# A nanobody against ComFB, side chain by side chain

Our target was the competence protein ComFB from Eubacteriales. The site lay mostly on helices, with contributions from strands and a loop.

Target sequence: MHLFNVMETLVMDVIDETVKQKKLCDCPRCRLDTAAIALNNLPPVYVVTAEGQSIKSNFSQYRIDAMRMVAKAVEVVKHQPHHKAGA

Starting nanobody: QVQLQESGGGLVQAGGSLRLSCTASGRTSSIKTMGWFRQAPGKEREFVATVFWKEGLTDYADSVKGRFTISRDNAKNTVYLQMNSLKPEDTAVYYCAAARRLTMDDESEYDYWGQGTQVTVSS

The two are predicted to dock like this:
Amino acid sequence: MHLFNVMETLVMDVIDETVKQKKLCDCPRCRLDTAAIALNNLPPVYVVTAEGQSIKSNFSQYRIDAMRMVAKAVEVVKHQPHHKAGA
Amino acid sequence: QVQLQESGGGLVQAGGSLRLSCTASGRTSSIKTMGWFRQAPGKEREFVATVFWKEGLTDYADSVKGRFTISRDNAKNTVYLQMNSLKPEDTAVYYCAAARRLTMDDESEYDYWGQGTQVTVSS
């Protein structure tokens, strides 16, 4: 039985897909910078991993919110100085 | 490619219990969600239960809440459905499903499906 923030899980999932689509650099710094910006701009959804707790009716909206905020965060990260270092 | 194999179906009396298993093989490291769906004769397939593979978060259809429990064994690449207090209305073919993304009750987001196992609940 654990407490966790569903939005962290969703944001990391969305970042994985964003990197697969080559829209974000696949390095730990870019991934974590993107996650931090996105999460600091999303209401958390804390849940306990216990039988009977339900979020399914809101899950699509949580994913949409995460997708929108990750997209915004990616634009910020692309303009950060570490992306201007040469190859 | 992921292959799913269900087992544990059968005939059971109303009020009885049954445990389904589903073992994943192949490129299982890509799996983020596993779930169970069911289809009764003449009806559309419906969501039963889901679990996030890594996080362990579960959710259930309202019709099975409190009677069914989904669980997983990450080491065996296996998901289980413990079905208690079975009713004739639970009679269906039960399908195991797996997704490469986090998802819940949206069956269109599940990438891999088993062949199904029959559960029959007699009165």
């Amino acid at each position: 039985m654990h407490l966790f923030n569903v939005m962290e899980t969703l944001v990391m999932d969305v970042i994985d897909e964003t990197v697969k689509q080559k829209k974000l650099c696949d390095c730990p710094r870019c991934r974590l910078d993107t996650a931090a910006i996105a999460l600091n701009n999303l209401p958390p959804v804390y849940v306990v991993t216990a039988e009977g707790q339900s979020i399914k009716s809101n899950f699509s909206q949580y994913r949409i919110d995460a997708m929108r905020m990750v997209a915004k965060a990616v634009e910020v990260v692309k303009h950060q100085p570490h992306h201007k270092a040469g190859a | 490619q992921v292959q799913l194999q269900e087992s544990g179906g059968g005939l059971v009396q109303a009020g009885g219990s049954l445990r389904l298993s589903c073992t994943a093989s192949g490129r299982t490291s890509s799996i983020k969600t596993m779930g169970w769906f069911r289809q009764a004769p003449g009806k559309e397939r419906e969501f039963v239960a889901t679990v996030f593979w890594k996080e362990g978060l579960t959710d259930y259809a309202d019709s099975v809440k409190g009677r069914f429990t989904i669980s997983r064994d990450n080491a065996k690449n296996t998901v289980y459905l413990q079905m208690n207090s079975l009713k004739p209305e639970d009679t269906a073919v039960y399908y195991c499903a797996a997704a490469r993304r986090l998802t819940m009750d949206d069956e269109s987001e599940y990438d891999y499906w088993g062949q199904g196992t029959q559960v029959t609940v007699s009165s």

Every structure and outcome here was computed, and none was measured in an assay. Numbering runs sequentially along each chain, without an antibody scheme.

The target offered an acidic stretch at Glu8, Asp13, Asp16 and Glu17, two positive charges at Lys56 and Arg63, and a nonpolar surface including Phe4, Val6, Leu10, Ile55 and Phe59. The nanobody met these mainly through its CDR2 and CDR3 loops. At each step, a script mutated the best design so far, which I'll call the parent.

## CDR3 and the target's helices

We began with Asp105Trp in the binder's CDR3, and honestly, the prediction looked like a big setback. The aspartate had rested against target Lys56, whereas the tryptophan variant could not be placed reliably. A bulky ring was presumably a poor substitute for a small acid beside that lysine.

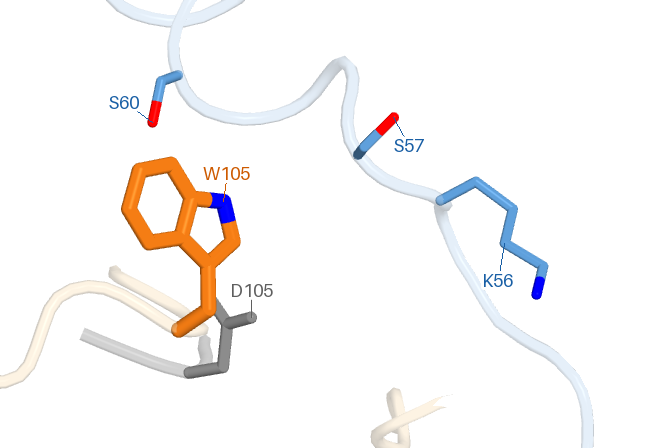
Asp105Trp near target Lys56, Ser57 and Ser60, with the old side chain gray, the new one orange and target residues blue. These views use one predicted model apiece and draw its polar contacts as dashes; a bond that most other predictions lack is treated as absent in the text.

Next came Leu102Phe, and the predicted grip was tighter than before. Leucine had lain against target Thr9 and Asp13, its backbone hydrogen-bonded to target Arg63. Phenylalanine kept all that and also reached target Phe59. The added nonpolar contact probably outweighed the loss of a salt bridge between binder Lys32 and target Asp16. This became the parent.

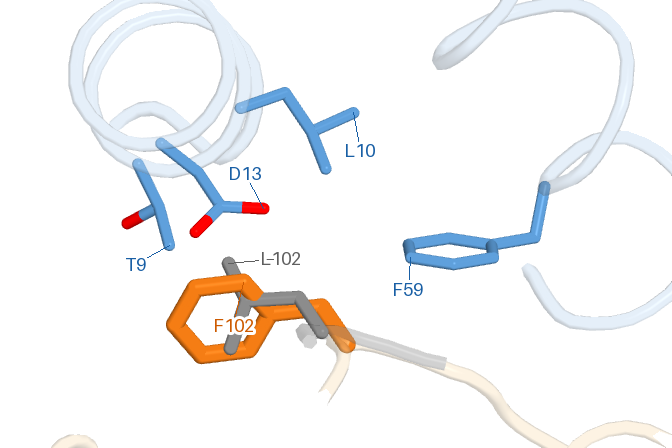
Leu102Phe among target Thr9, Leu10, Asp13 and Phe59.

With Lys32Tyr, Gly56Arg and Phe102His in place, the binder was expected to bind far worse. In CDR1, tyrosine gave up the lysine's salt bridge to target Asp13. Histidine hydrogen-bonded to that aspartate but lost target Phe59, while the arginine, like the glycine, only grazed target Thr49. The new hydrogen bonds apparently could not make up for the losses.

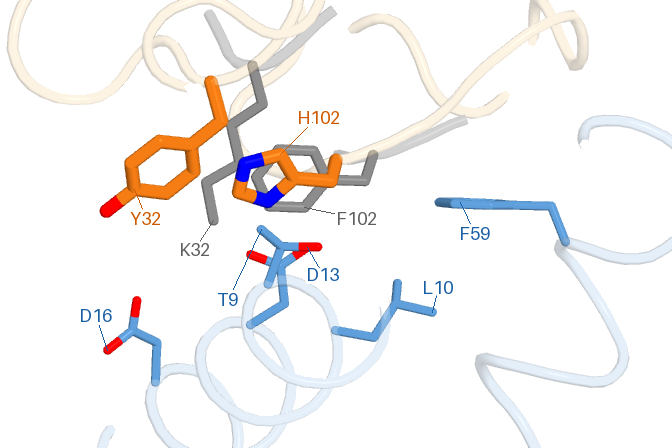
Phe102His and Lys32Tyr near target Thr9, Asp13, Asp16 and Phe59.

## CDR2 and the contacts around it

The following step paired Leu57Pro with Asp105Tyr, and the modelled result looked much worse. Binder Leu57 had covered target Phe4 and Val47, but now no dependable complex emerged. Proline might have distorted CDR2, and tyrosine again put a ring where an acid had met target Lys56. Either could have been responsible.

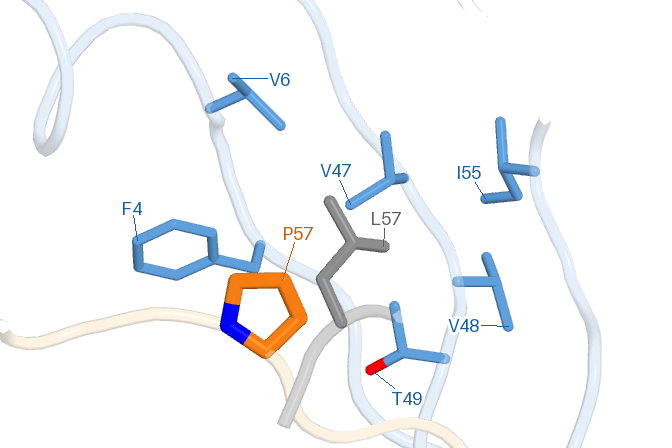
Leu57Pro beside target Phe4, Val6, Val47 and Ile55.

Glu55Pro with Gly56Met gave a far looser predicted grip. Proline kept the glutamate's contact with target Phe4 and added Thr9, while methionine merely brushed target Thr49 and Ala50. Further along, binder Asp59 lost its hydrogen bonds to the backbone of target Ile55 and Lys56, and binder Phe47 left that lysine. Reshaping the turn may have unsettled its neighbours.

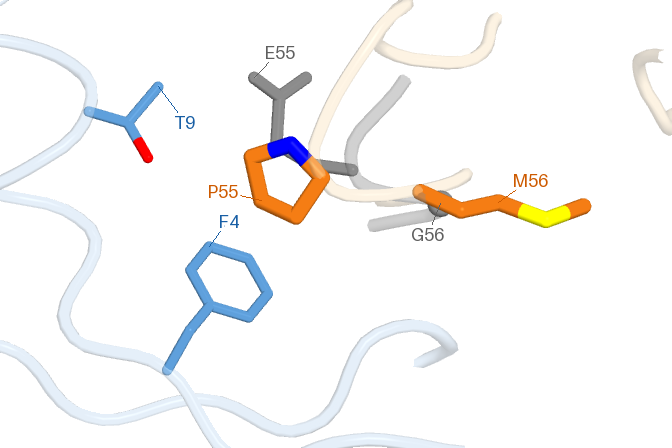
Glu55Pro and Gly56Met, with target Phe4 and Thr9.

With Lys32Tyr and Asp105Gln, the binder was predicted to fare far worse. The pair removed the charge bridging to target Asp13 and the charge beside target Lys56. The variant's position was too uncertain to read contacts from, so lost charge complementarity was only a likely explanation.

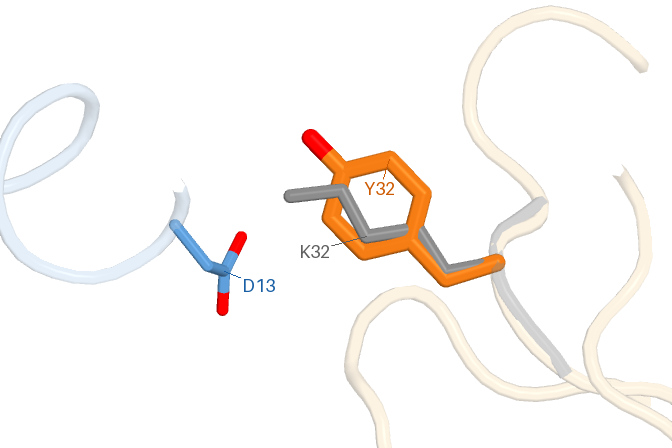
Lys32Tyr near target Asp13, overlaid on the parent's pose.

Then came Gly56Gln with Asp59His, which looked like a large loss in computed binding. The glycine had contributed little direct contact. Binder Asp59, however, had hydrogen-bonded to target Ser54 and the backbone of Ile55 and Lys56, and formed a salt bridge with that lysine. The variant had no trustworthy placement, perhaps because histidine could not reproduce this network.

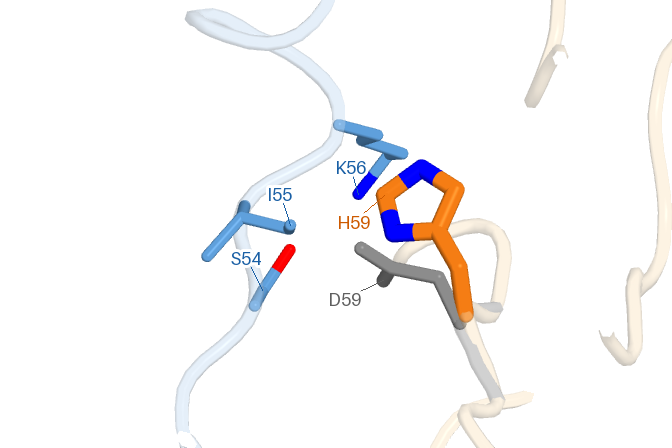
Asp59His beside target Ser54, Ile55 and Lys56, overlaid on the parent's pose.

For Gly56Tyr, Phe102Asp and Glu109Gln together, the expected grip was much weaker. Again the binding arrangement was unresolved. Besides adding bulk to CDR2, these mutations replaced a nonpolar ring with an acid next to target Asp13, inviting repulsion, and removed the charge that paired with target Arg63.

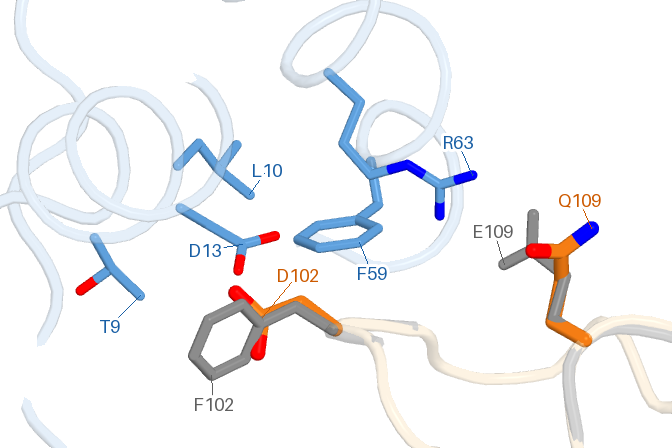
Phe102Asp and Glu109Gln near target Asp13, Phe59 and Arg63, overlaid on the parent's pose.

## Along the acidic helix

With Glu55Arg, Phe102Ile and Asp105Glu, the binder was predicted to bind far better. Arginine stayed against target Phe4 and formed a salt bridge with target Glu8, which the like-charged glutamate could not do. Isoleucine retained the phenylalanine's contacts, adding target Leu10 and a backbone hydrogen bond to target Asp13. Glu105 kept an acid against target Lys56.

Elsewhere, binder Lys32 regained target Asp16, binder Phe52 shifted from target Phe59 to Thr9, and binder Asp59 lost its salt bridge while keeping its hydrogen bonds. No mutation could be credited alone, and all three went into the new parent.

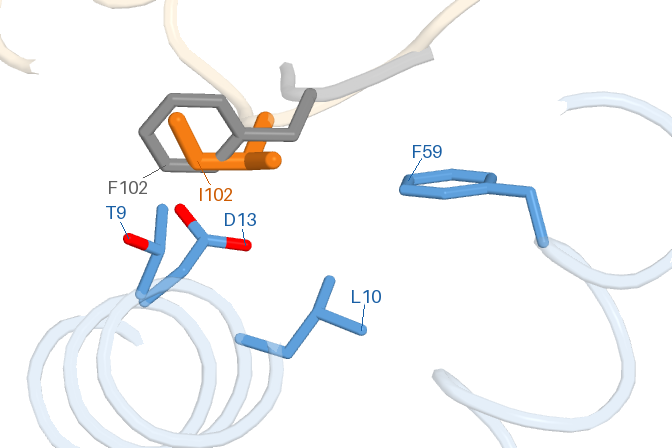
Phe102Ile among target Thr9, Leu10, Asp13 and Phe59.

Lys32Arg, Asp59Ser and Ile102Leu came next, and frankly, the prediction was a major decline. No convincing complex was found. Arginine preserved the charge facing target Asp13 and Asp16, and leucine had served in the starting design. I suspected the serine, too short to copy the aspartate's bonds around target Ser54, but this step could not establish that.

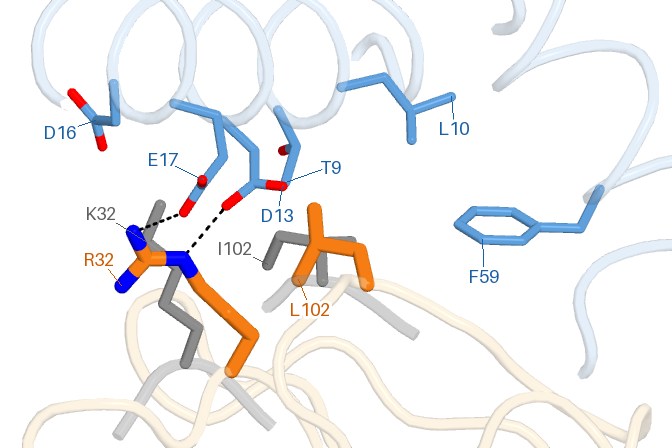
Ile102Leu and Lys32Arg near target Leu10, Asp13, Asp16 and Phe59.

The Arg55Ser, Leu57Ile and Arg100Lys variant had a looser modelled grip. Serine still touched target Phe4 but gave up the salt bridge to Glu8. Isoleucine exchanged target Ile55 for Val6, and binder position 100 remained on the fringe of target Asp13. Either CDR2 mutation could have explained the decline.

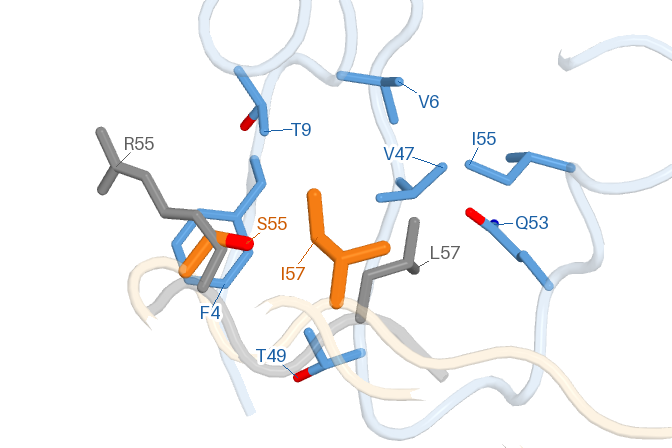
Leu57Ile and Arg55Ser near target Phe4, Val6, Val47 and Ile55.

## CDR2 and the nonpolar patch

With Phe52Trp and Gly56Asp, the binder was expected to bind better. Phenylalanine had leaned on target Thr9, whereas tryptophan spread across target Phe4, Val6, Thr9, Ile55 and Phe59. The aspartate hardly reached target Thr49, and binder Leu57 and Met104 let go of target Val47 and Lys56, respectively. The larger ring was the likelier source of the gain, though it was not tested alone. Both mutations were carried forward.

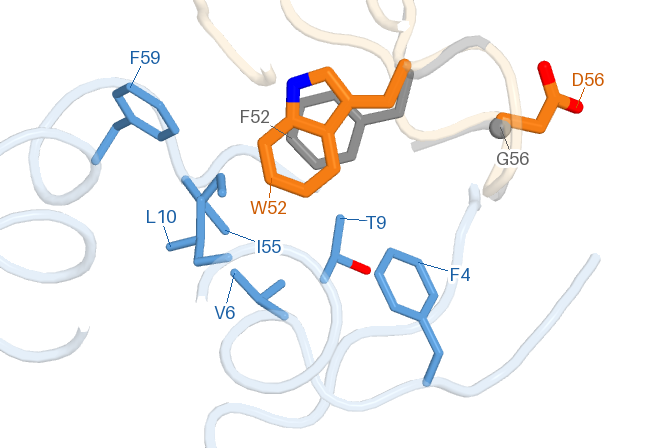
Phe52Trp and Gly56Asp, with target Phe4, Val6, Thr9, Ile55 and Phe59.

Trp52Arg, on its own, looked like a severe setback in the prediction. The tryptophan's broad contact gave way to a complex that could not be modelled with confidence. Arginine is also large, so the patch probably needed a flat, nonpolar surface and had little to offer a charge.

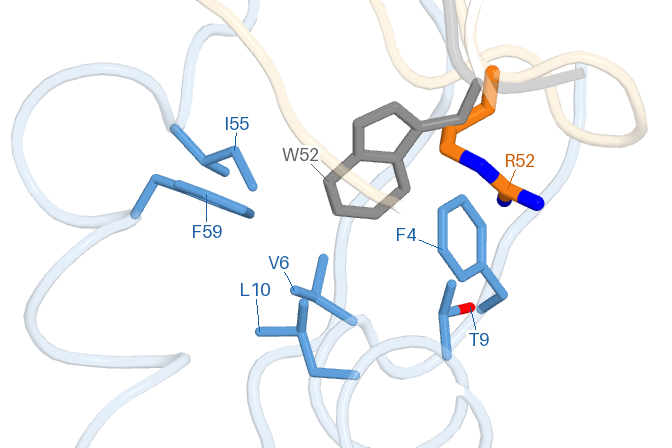
Trp52Arg near target Phe4, Val6, Ile55 and Phe59, overlaid on the parent's pose.

Arg55Asp with Asp59Asn left the computed grip far looser. Asp55 found a hydrogen bond to target Thr9 but lost the salt bridge to target Glu8. Asn59, despite its similar shape, drew back from target Ser54, Ile55 and Lys56. This suggested that the network there depended on charge as well as size.

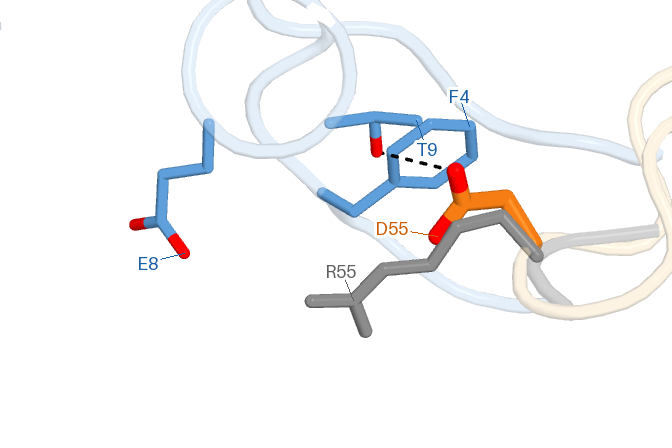
Arg55Asp beside target Phe4, Glu8 and Thr9.

With Leu57Arg, Arg100His and Glu109Asp, predicted binding was much poorer. The model offered no reliable contacts to inspect. A charge had replaced the leucine against target Phe4 and Ile55, and the acid reaching target Arg63 had been shortened. Both were plausible costs, while binder Arg100 had been only peripheral.

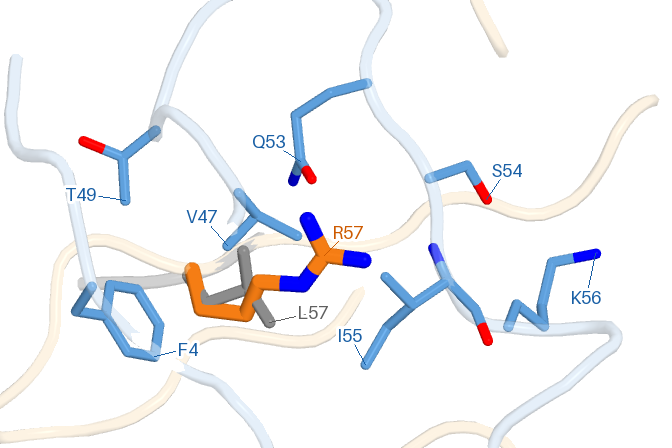
Leu57Arg near target Phe4, Val47 and Ile55, overlaid on the parent's pose.

Leu57Ile then appeared alone, and its prediction looked far worse. Isoleucine kept target Phe4 but traded Ile55 for Thr49. Binder Trp52 lost target Phe4 and binder Arg55 lost target Glu8, although binder Asp59 and Tyr60 gained bonds to target Lys56. Branching nearer the backbone may have disturbed the loop's fit, consistent with the milder decline in the earlier variant carrying this mutation.

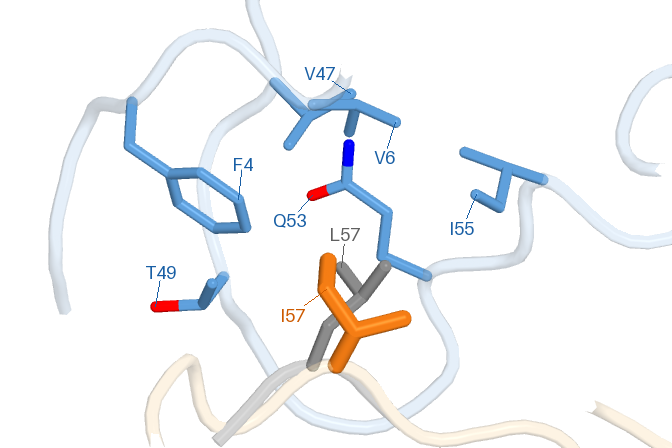
Leu57Ile among target Phe4, Val47, Thr49 and Ile55.

## Binder positions 59 and 102

Asp59Glu with Ile102Lys gave a much looser predicted grip. The longer acid kept most of the aspartate's contacts but lost the hydrogen bond to target Lys56's backbone. Lys102 formed a salt bridge with target Asp13 while abandoning Leu10 and Phe59, and binder Lys32 lost target Asp16. The new charge pair seemed poor compensation.

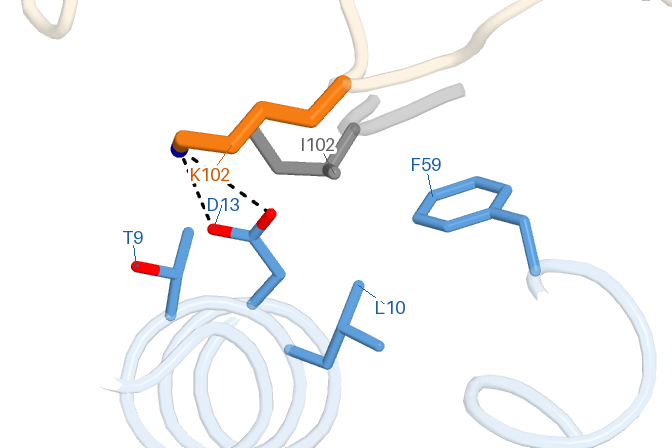
Ile102Lys among target Thr9, Leu10, Asp13 and Phe59.

With Asp59His and Ile102Ser, the binder was expected to bind far worse. Histidine shifted toward target Gly52 and Gln53, giving up the aspartate's hydrogen bonds for one to Gln53. Serine hydrogen-bonded to target Asp13 but lost the isoleucine's nonpolar contacts. Binder Trp52 and Leu57 also left target Ile55, suggesting a wider disturbance.

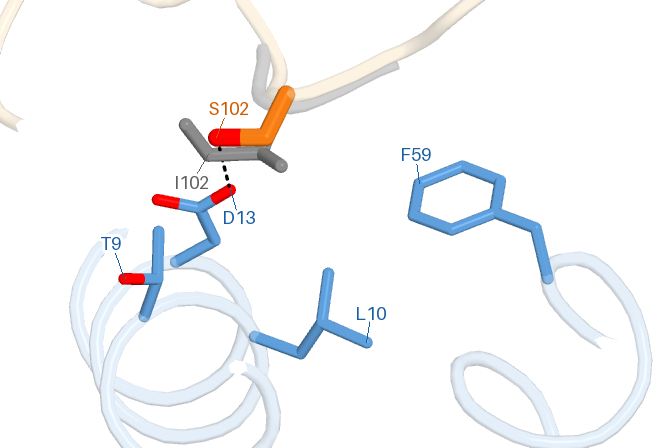
Ile102Ser among target Thr9, Leu10, Asp13 and Phe59.

## The interface as a whole

The best design carried Phe52Trp, Glu55Arg, Gly56Asp, Leu102Ile and Asp105Glu. It was predicted to bind far better than the starting nanobody, with a confidently modelled interface.

Final sequence: QVQLQESGGGLVQAGGSLRLSCTASGRTSSIKTMGWFRQAPGKEREFVATVWWKRDLTDYADSVKGRFTISRDNAKNTVYLQMNSLKPEDTAVYYCAAARRITMEDESEYDYWGQGTQVTVSS

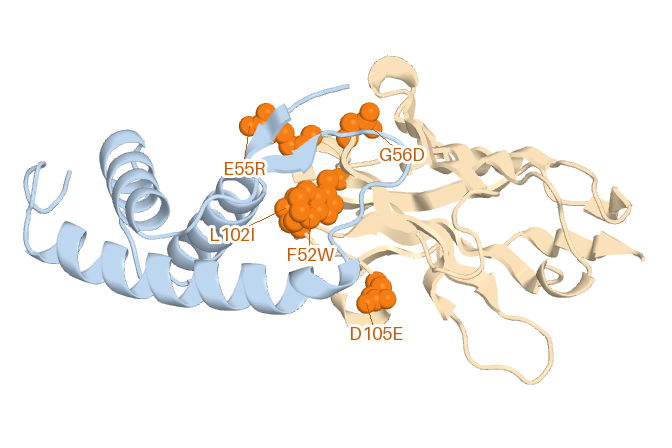
The final complex, with the target pale blue, the binder pale orange and side chains that differ from the start as orange spheres.

So what did this target want? The predictions favored nonpolar coverage: a broad aromatic at binder position 52 over target Phe4, Val6, Ile55 and Phe59, leucine at 57 beside it, and a hydrophobic residue at 102 reaching target Phe59 and, with isoleucine, Leu10.

Around that, they favored matched charges. Binder Lys32 and Arg101 faced target Asp13, Asp16 and Glu17, and binder Arg55 paired with target Glu8. On the binder's acidic side, Asp59 held the target's Ser54 to Lys56 segment, an acid at 105 sat against target Lys56, and Glu109 met target Arg63.

The clearest things to avoid were arginine at binder position 52, isoleucine at 57 and tryptophan at 105, each tested alone. Replacing binder Asp59, putting polar side chains at 102 or introducing proline into CDR2 also accompanied poorer predictions, though always alongside other mutations.